# Antibody mutations at a helical site on a BAG domain-containing protein

A lone phenylalanine is the only aromatic residue in this largely helical site on a BAG domain-containing protein, where charged side chains mix with aliphatic ones. The binder is an antibody Fv. All structures and binding effects described here are computed, and none is measured at the bench.

Target sequence: MSEQLEEKKPKFDKEFSAKLFVALDNLALELATVEDENIRKSELYKRAQEVIKILKEIREKTTK

Starting Fv: VH: QVQLKESGPGLVAPSQSLSITCTVSGFSLKRSLVHWVRQPPGKGLEWLGVILSGGDTVYNSALMSRVSISKDNSKSQVFLKMKSLQTDDTAMYYCARQTREGPNSPWSLDYWGQGTSVTVSS VL: QAVVTQESALTTSPGETVTLTCRSSTGADLLGYPVNWVQEKPDHLFTGLIGGNGARVPGVPARFSGSLIGDKAALTITGAQTEDEAIYFCALRRTFVWVFGGGTKLTVL

Modelled complex:
Amino acid sequence: MSEQLEEKKPKFDKEFSAKLFVALDNLALELATVEDENIRKSELYKRAQEVIKILKEIREKTTK
Amino acid sequence: QVQLKESGPGLVAPSQSLSITCTVSGFSLKRSLVHWVRQPPGKGLEWLGVILSGGDTVYNSALMSRVSISKDNSKSQVFLKMKSLQTDDTAMYYCARQTREGPNSPWSLDYWGQGTSVTVSS
Amino acid sequence: QAVVTQESALTTSPGETVTLTCRSSTGADLLGYPVNWVQEKPDHLFTGLIGGNGARVPGVPARFSGSLIGDKAALTITGAQTEDEAIYFCALRRTFVWVFGGGTKLTVL
């Protein structure tokens, strides 16, 4: 059974983007406070930093 | 207990450089961010920059050509340097900690030093 | 470039509820910035009060609360006390960058 006609998709509006960017800021702060150098060298950490960088560039382009 | 204390020169001549040391205790610079903030006489607060746990820095874009922040984790010290000072750099200078003590605590500037007064005058 | 505005001064009495406000030039800036509150007591004694999600910093009395009222962030002191006489700064945070309001001087008479 398809429910596609009954569902509303989330809008990428100011409220949704504000939640996303607050979560992004919190993740960036968690990474910025990592003490363990092995975690900072890890692929997981590097991938998280790449995602943060891309999302910050998107924020710059969408919020002025 | 968490403490931060600034130590600086007090009086600086125009065009000279400023060096201030923030000595911390009761927490680790390896897990916390330390910010520098100043307050000119009779004015509000101006954020200068931050040093991250890993040593990277972010600066106020209006001041970034003149501001440098560094630290020595083993001495529990954070350093602020500013060059080319002018009279409008006269202010109280503070260091402040940004951390989260646990998953339910906010990211905030919870503890501040007492500040050190810097006067830029001939 | 957000301009952050606060009342310059407010007066209250012990036991009263008082609300301090903070706003940017647009309401969108508050949605994109965690709003924090910092207290300055004499002489130059700064402490954090409220974090960006409205949570109190550990050790801050329960009479302090942070909220959004319309297009403004608010700091409410429910049952003000004489030791609450201080300057209160709102602060917008974008990850590592902080922008402070001009501060509100609260007098408790």

Numbering is sequential along each chain and follows no antibody scheme. Binder residues are marked heavy or light, and all others belong to the target. Each step mutates the current lead, initially the starting Fv, and mutations carry forward only where stated.

## Contacts along the target helix from Asp25 to Thr33

Step 1 makes heavy S53R + light P34D. Heavy Ser53 hydrogen-bonds to the backbone of Ala32 and rests against Thr33, while light Pro34 grazes Asp25. The variant ranks lower. It cannot be placed reliably on the target. Crowding by arginine or repulsion between aspartates could be responsible.

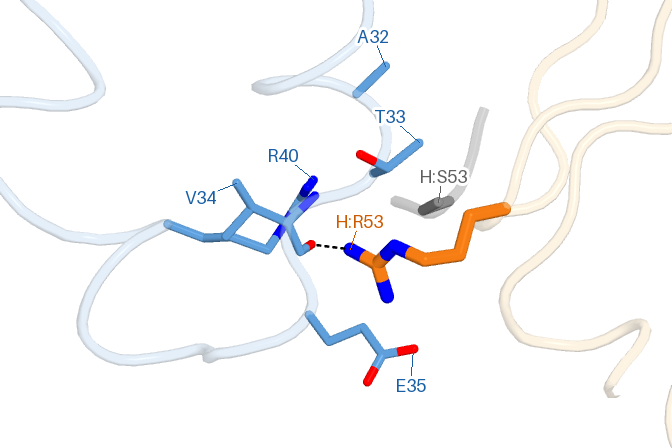
Heavy S53R near target Ala32, Thr33 and Glu35, with the old side chain gray, the new one orange and target residues blue. Only one of the repeated predictions is pictured each time, with dashes for its possible hydrogen bonds; only those that persist from model to model count as bonds in the text.

Step 2, heavy R100H, replaces an arginine that forms a salt bridge with Glu30. Predicted binding is essentially unchanged, and the arginine stays. Histidine lies against Glu30 and hydrogen-bonds to it, which may compensate for the lost ion pair.

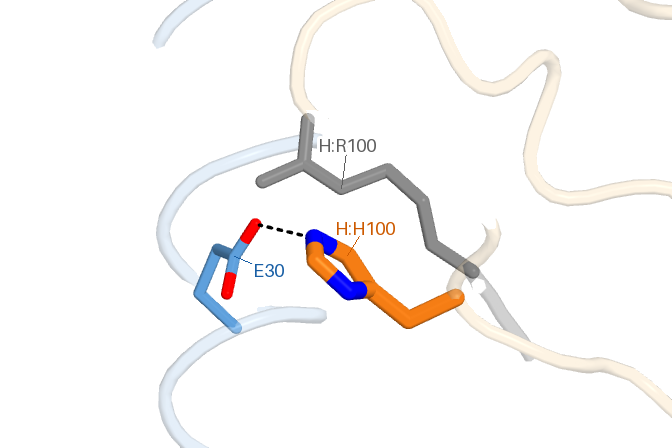
Heavy R100H beside target Glu30.

Step 3 makes light T95H + F96Y. Light Thr95 hydrogen-bonds to Asp25 through both backbone and side chain, and light Phe96 covers Leu29 and Ala32. The result is a predicted loss. Tyrosine keeps the ring's contacts, while histidine bonds to Asp25 and Lys56 but gives up the backbone bond. Heavy Ser53 also loses a bond to Ala32, suggesting that the pair disturbs the fit.

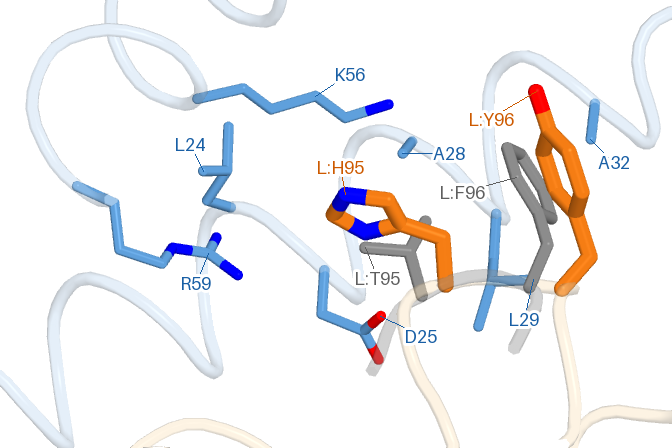
Light T95H + F96Y with target Asp25, Leu29, Ala32 and Lys56.

## The flanks at Arg40, Glu35 and Phe21

Step 4, heavy G54S, alters a glycine in marginal contact with Ala32 and Arg40. The variant ranks higher and becomes the current lead. Serine settles against Arg40, while light Arg94 gains a salt bridge with Glu60 and light Thr95 a hydrogen bond to Lys56. The small addition may improve how the whole Fv sits.

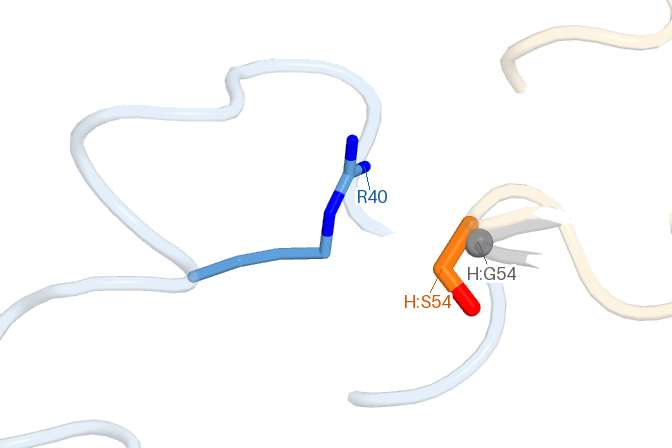
Heavy G54S beside target Arg40.

Step 5 combines heavy R31N + heavy L52V + light G32V. Heavy Arg31 forms a salt bridge with Glu35, heavy Leu52 contacts Ala32, and light Gly32 only skims Ala18 and Phe21. The combination is a better predicted binder, and all three mutations carry forward. Heavy Asn31 loses the salt bridge, heavy Val52 still meets Ala32, and light Val32 presses against Phe21 and Arg59. Covering the aromatic ring plausibly helps, although no mutation is tested alone.

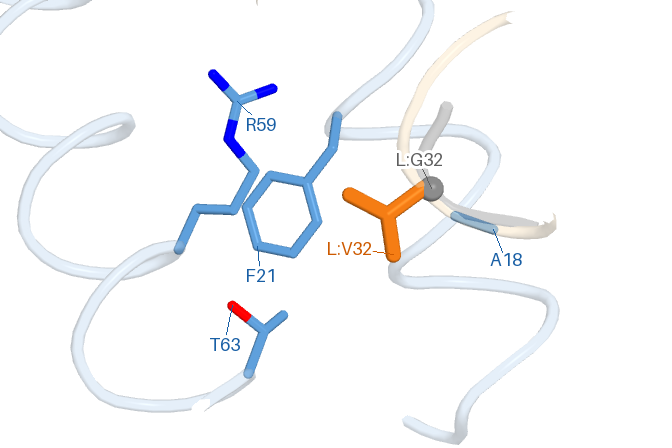
Light G32V with target Ala18, Phe21, Arg59 and Thr63.

Step 6 makes heavy K30N + light R93F. In the current lead, the lysine lies against Glu35 and the arginine forms a salt bridge with Asp25. The pair is predicted to weaken binding. Asparagine retains the Glu35 contact, and phenylalanine meets Asp25 and Leu29. Giving a carboxylate a nonpolar neighbor in place of its charged partner is one possible cost.

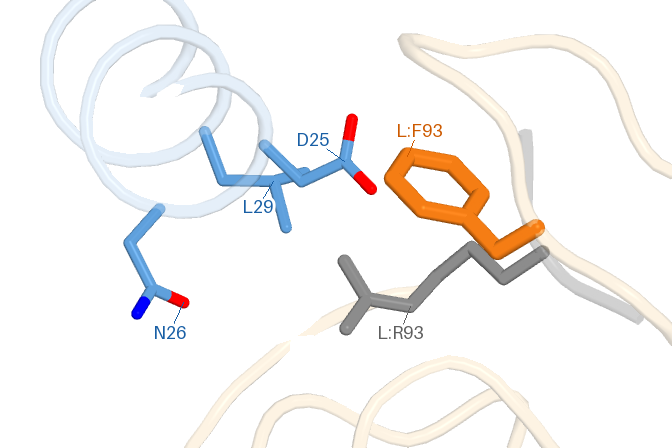
Light R93F with target Asp25, Asn26 and Leu29.

## The light-chain loops

Step 7, light T95N, replaces a threonine that now hydrogen-bonds to Asp25 and Arg59 and touches Lys56. This variant is a poorer predicted binder. Asparagine bonds to Lys56 and Arg59 but leaves Asp25, suggesting that those basic residues cannot substitute for the aspartate.

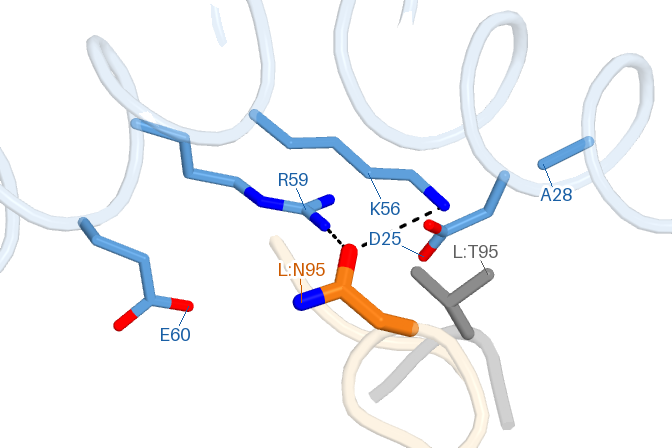
Light T95N with target Asp25, Lys56 and Arg59.

Step 8, light L31R, changes a leucine that brushes Ala18 and Val22. The variant ranks about the same and is not adopted. Arginine makes only glancing contact with those residues, Lys14 and Glu15, so it appears to add little.

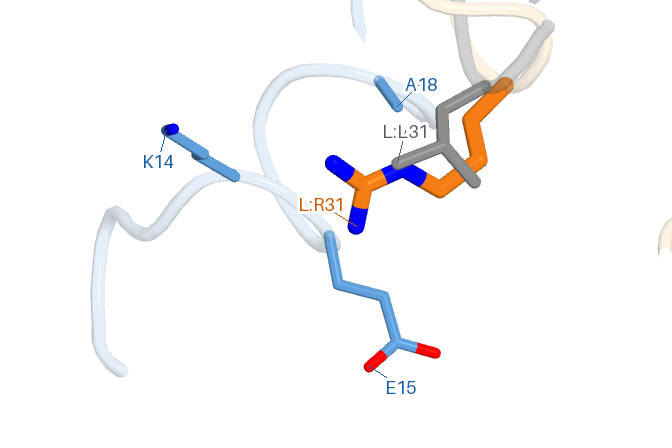
Light L31R near target Lys14, Glu15 and Ala18.

Step 9, light F96W, enlarges the ring that covers Leu29 and Ala32. The design is expected to be a weaker binder. Tryptophan contacts Ala28 and Ala32 but no longer Leu29, probably sacrificing useful hydrophobic packing.

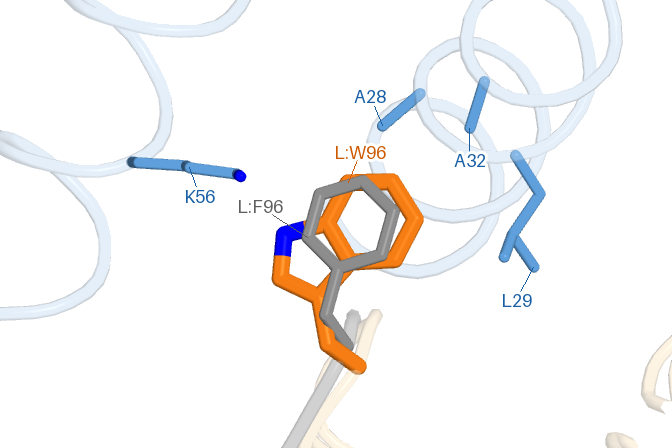
Light F96W with target Ala28, Leu29 and Ala32.

## The heavy-chain loops and the light-chain rim

Step 10, heavy Q98W, replaces a glutamine that scarcely reaches Leu29. A large predicted loss follows. Tryptophan does rest on Leu29, but heavy Trp107 loses contact with Glu30, so the added bulk may distort heavy CDR3.

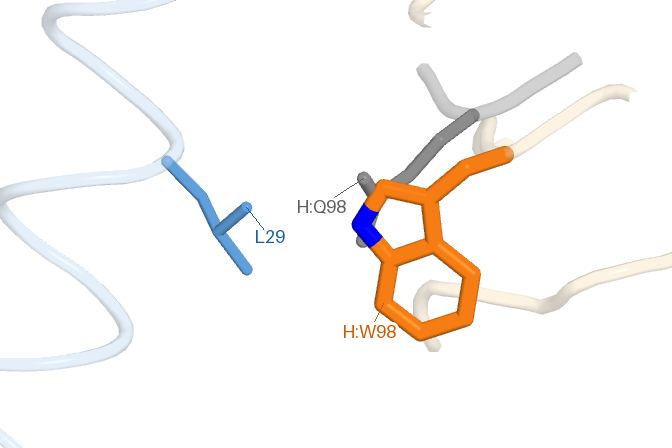
Heavy Q98W beside target Leu29.

Step 11, heavy S53Y, changes only the serine that bonds to the Ala32 backbone and touches Thr33. The variant ranks far lower, and its bound position is uncertain. Together with step 1, this suggests that the close approach of the two backbones leaves no room for a large side chain.

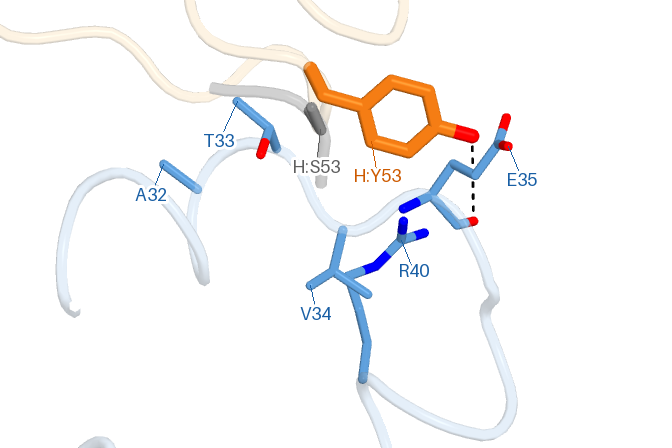
Heavy S53Y near target Ala32, Thr33 and Glu35.

Step 12 makes heavy S54A + R100V, replacing the serine against Arg40 and the arginine paired with Glu30. The design is a much poorer predicted binder. Alanine still meets Arg40, whereas valine contacts Thr33 and leaves Glu30. Since histidine is tolerated at heavy position 100, losing a polar partner for Glu30 is a plausible cause, though the missing serine hydroxyl may also matter.

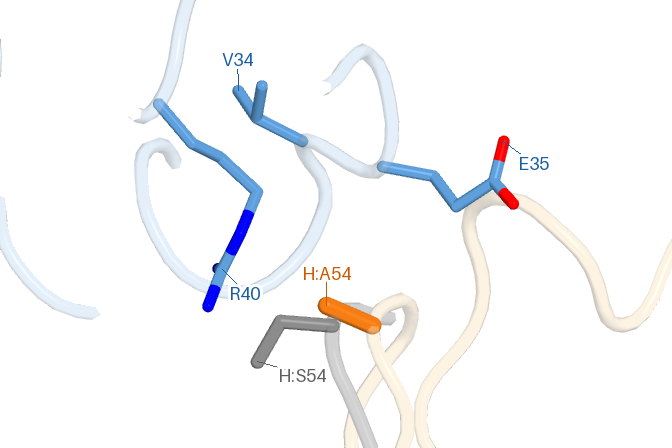
Heavy S54A with target Val34, Glu35 and Arg40.

Step 13 makes heavy V52Q + light L31R. The valine contacts Ala32, and the leucine lies loosely by Ala18 and Val22. The result is a predicted gain, and this variant becomes the current lead. Glutamine keeps the Ala32 contact, and arginine now forms a salt bridge with Glu15. Because light L31R alone is neutral, the glutamine appears to contribute, independently or with the arginine, although its own contacts do not show how.

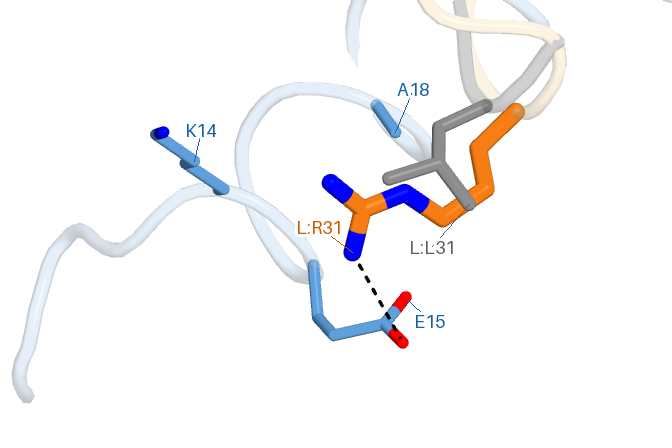
Light L31R with target Lys14, Glu15 and Ala18.

Step 14 combines heavy Q52V + light T26Q + light T95K. Heavy Gln52 touches Ala32, the light Thr26 backbone bonds to Lys64, and light Thr95 bonds to Asp25 and Arg59. The set is predicted to weaken binding greatly, and no dependable bound model emerges. A lysine near Lys56 and Arg59 could be repelled, but the three effects cannot be separated.

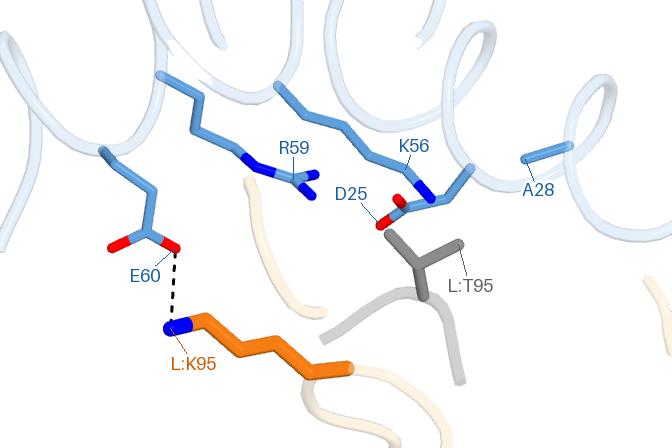
Light T95K with target Asp25, Lys56 and Arg59.

Step 15, heavy Q98A, shortens the glutamine at the edge of Leu29. The variant ranks far lower and cannot be positioned with confidence. Since both larger and smaller replacements fare badly, this glutamine may support the loop's shape, a role its slight target contact does not reveal.

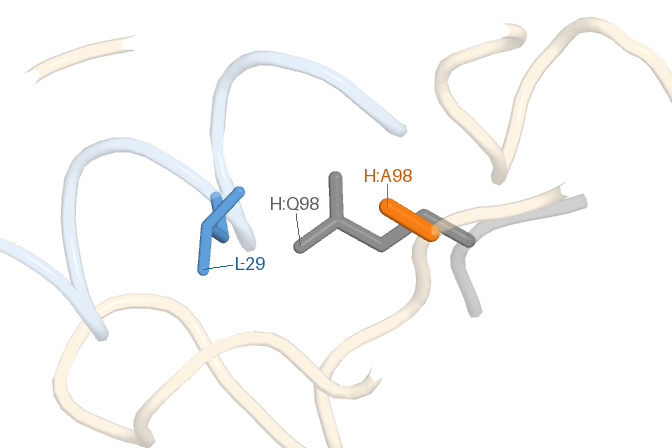
Heavy Q98A, laid onto the earlier design's pose, beside target Leu29.

## The whole interface

The best design comes from step 13 and carries heavy R31N + L52Q + G54S and light L31R + G32V. It ranks far higher than the starting Fv, and its interface is predicted with moderate confidence.

Final Fv: VH: QVQLKESGPGLVAPSQSLSITCTVSGFSLKNSLVHWVRQPPGKGLEWLGVIQSSGDTVYNSALMSRVSISKDNSKSQVFLKMKSLQTDDTAMYYCARQTREGPNSPWSLDYWGQGTSVTVSS VL: QAVVTQESALTTSPGETVTLTCRSSTGADLRVYPVNWVQEKPDHLFTGLIGGNGARVPGVPARFSGSLIGDKAALTITGAQTEDEAIYFCALRRTFVWVFGGGTKLTVL

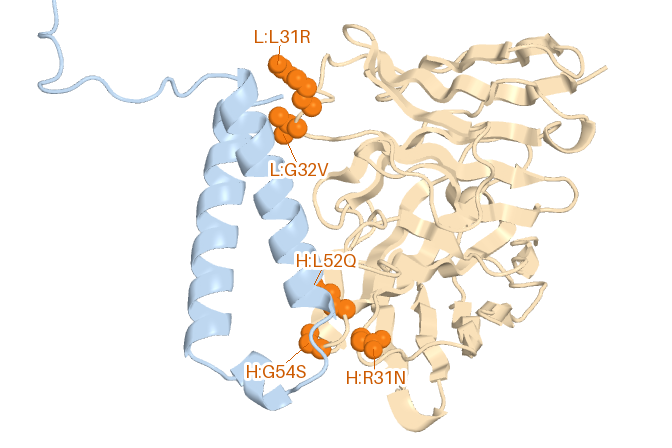
The final complex, with the target pale blue, the binder pale orange and side chains that differ from the start as orange spheres.

The predictions favor a binder that covers Leu29, Ala32 and Thr33 with hydrophobic side chains, here heavy Leu33, heavy Trp107 and light Phe96. Around this patch they favor small polar residues: heavy Ser53 at the Ala32 backbone, heavy Ser54 against Arg40 and light Thr95 at Asp25. Glu30 appears to need a charged or hydrogen-bonding partner at heavy position 100, and heavy Gln98 is best retained. Light Val32 on Phe21, light Arg31 at Glu15 and heavy Gln52 on Ala32 have support only in combinations.

The predictions disfavor bulk at heavy position 53, tryptophan at light position 96, and changes that strip polar contacts from Asp25 or Glu30.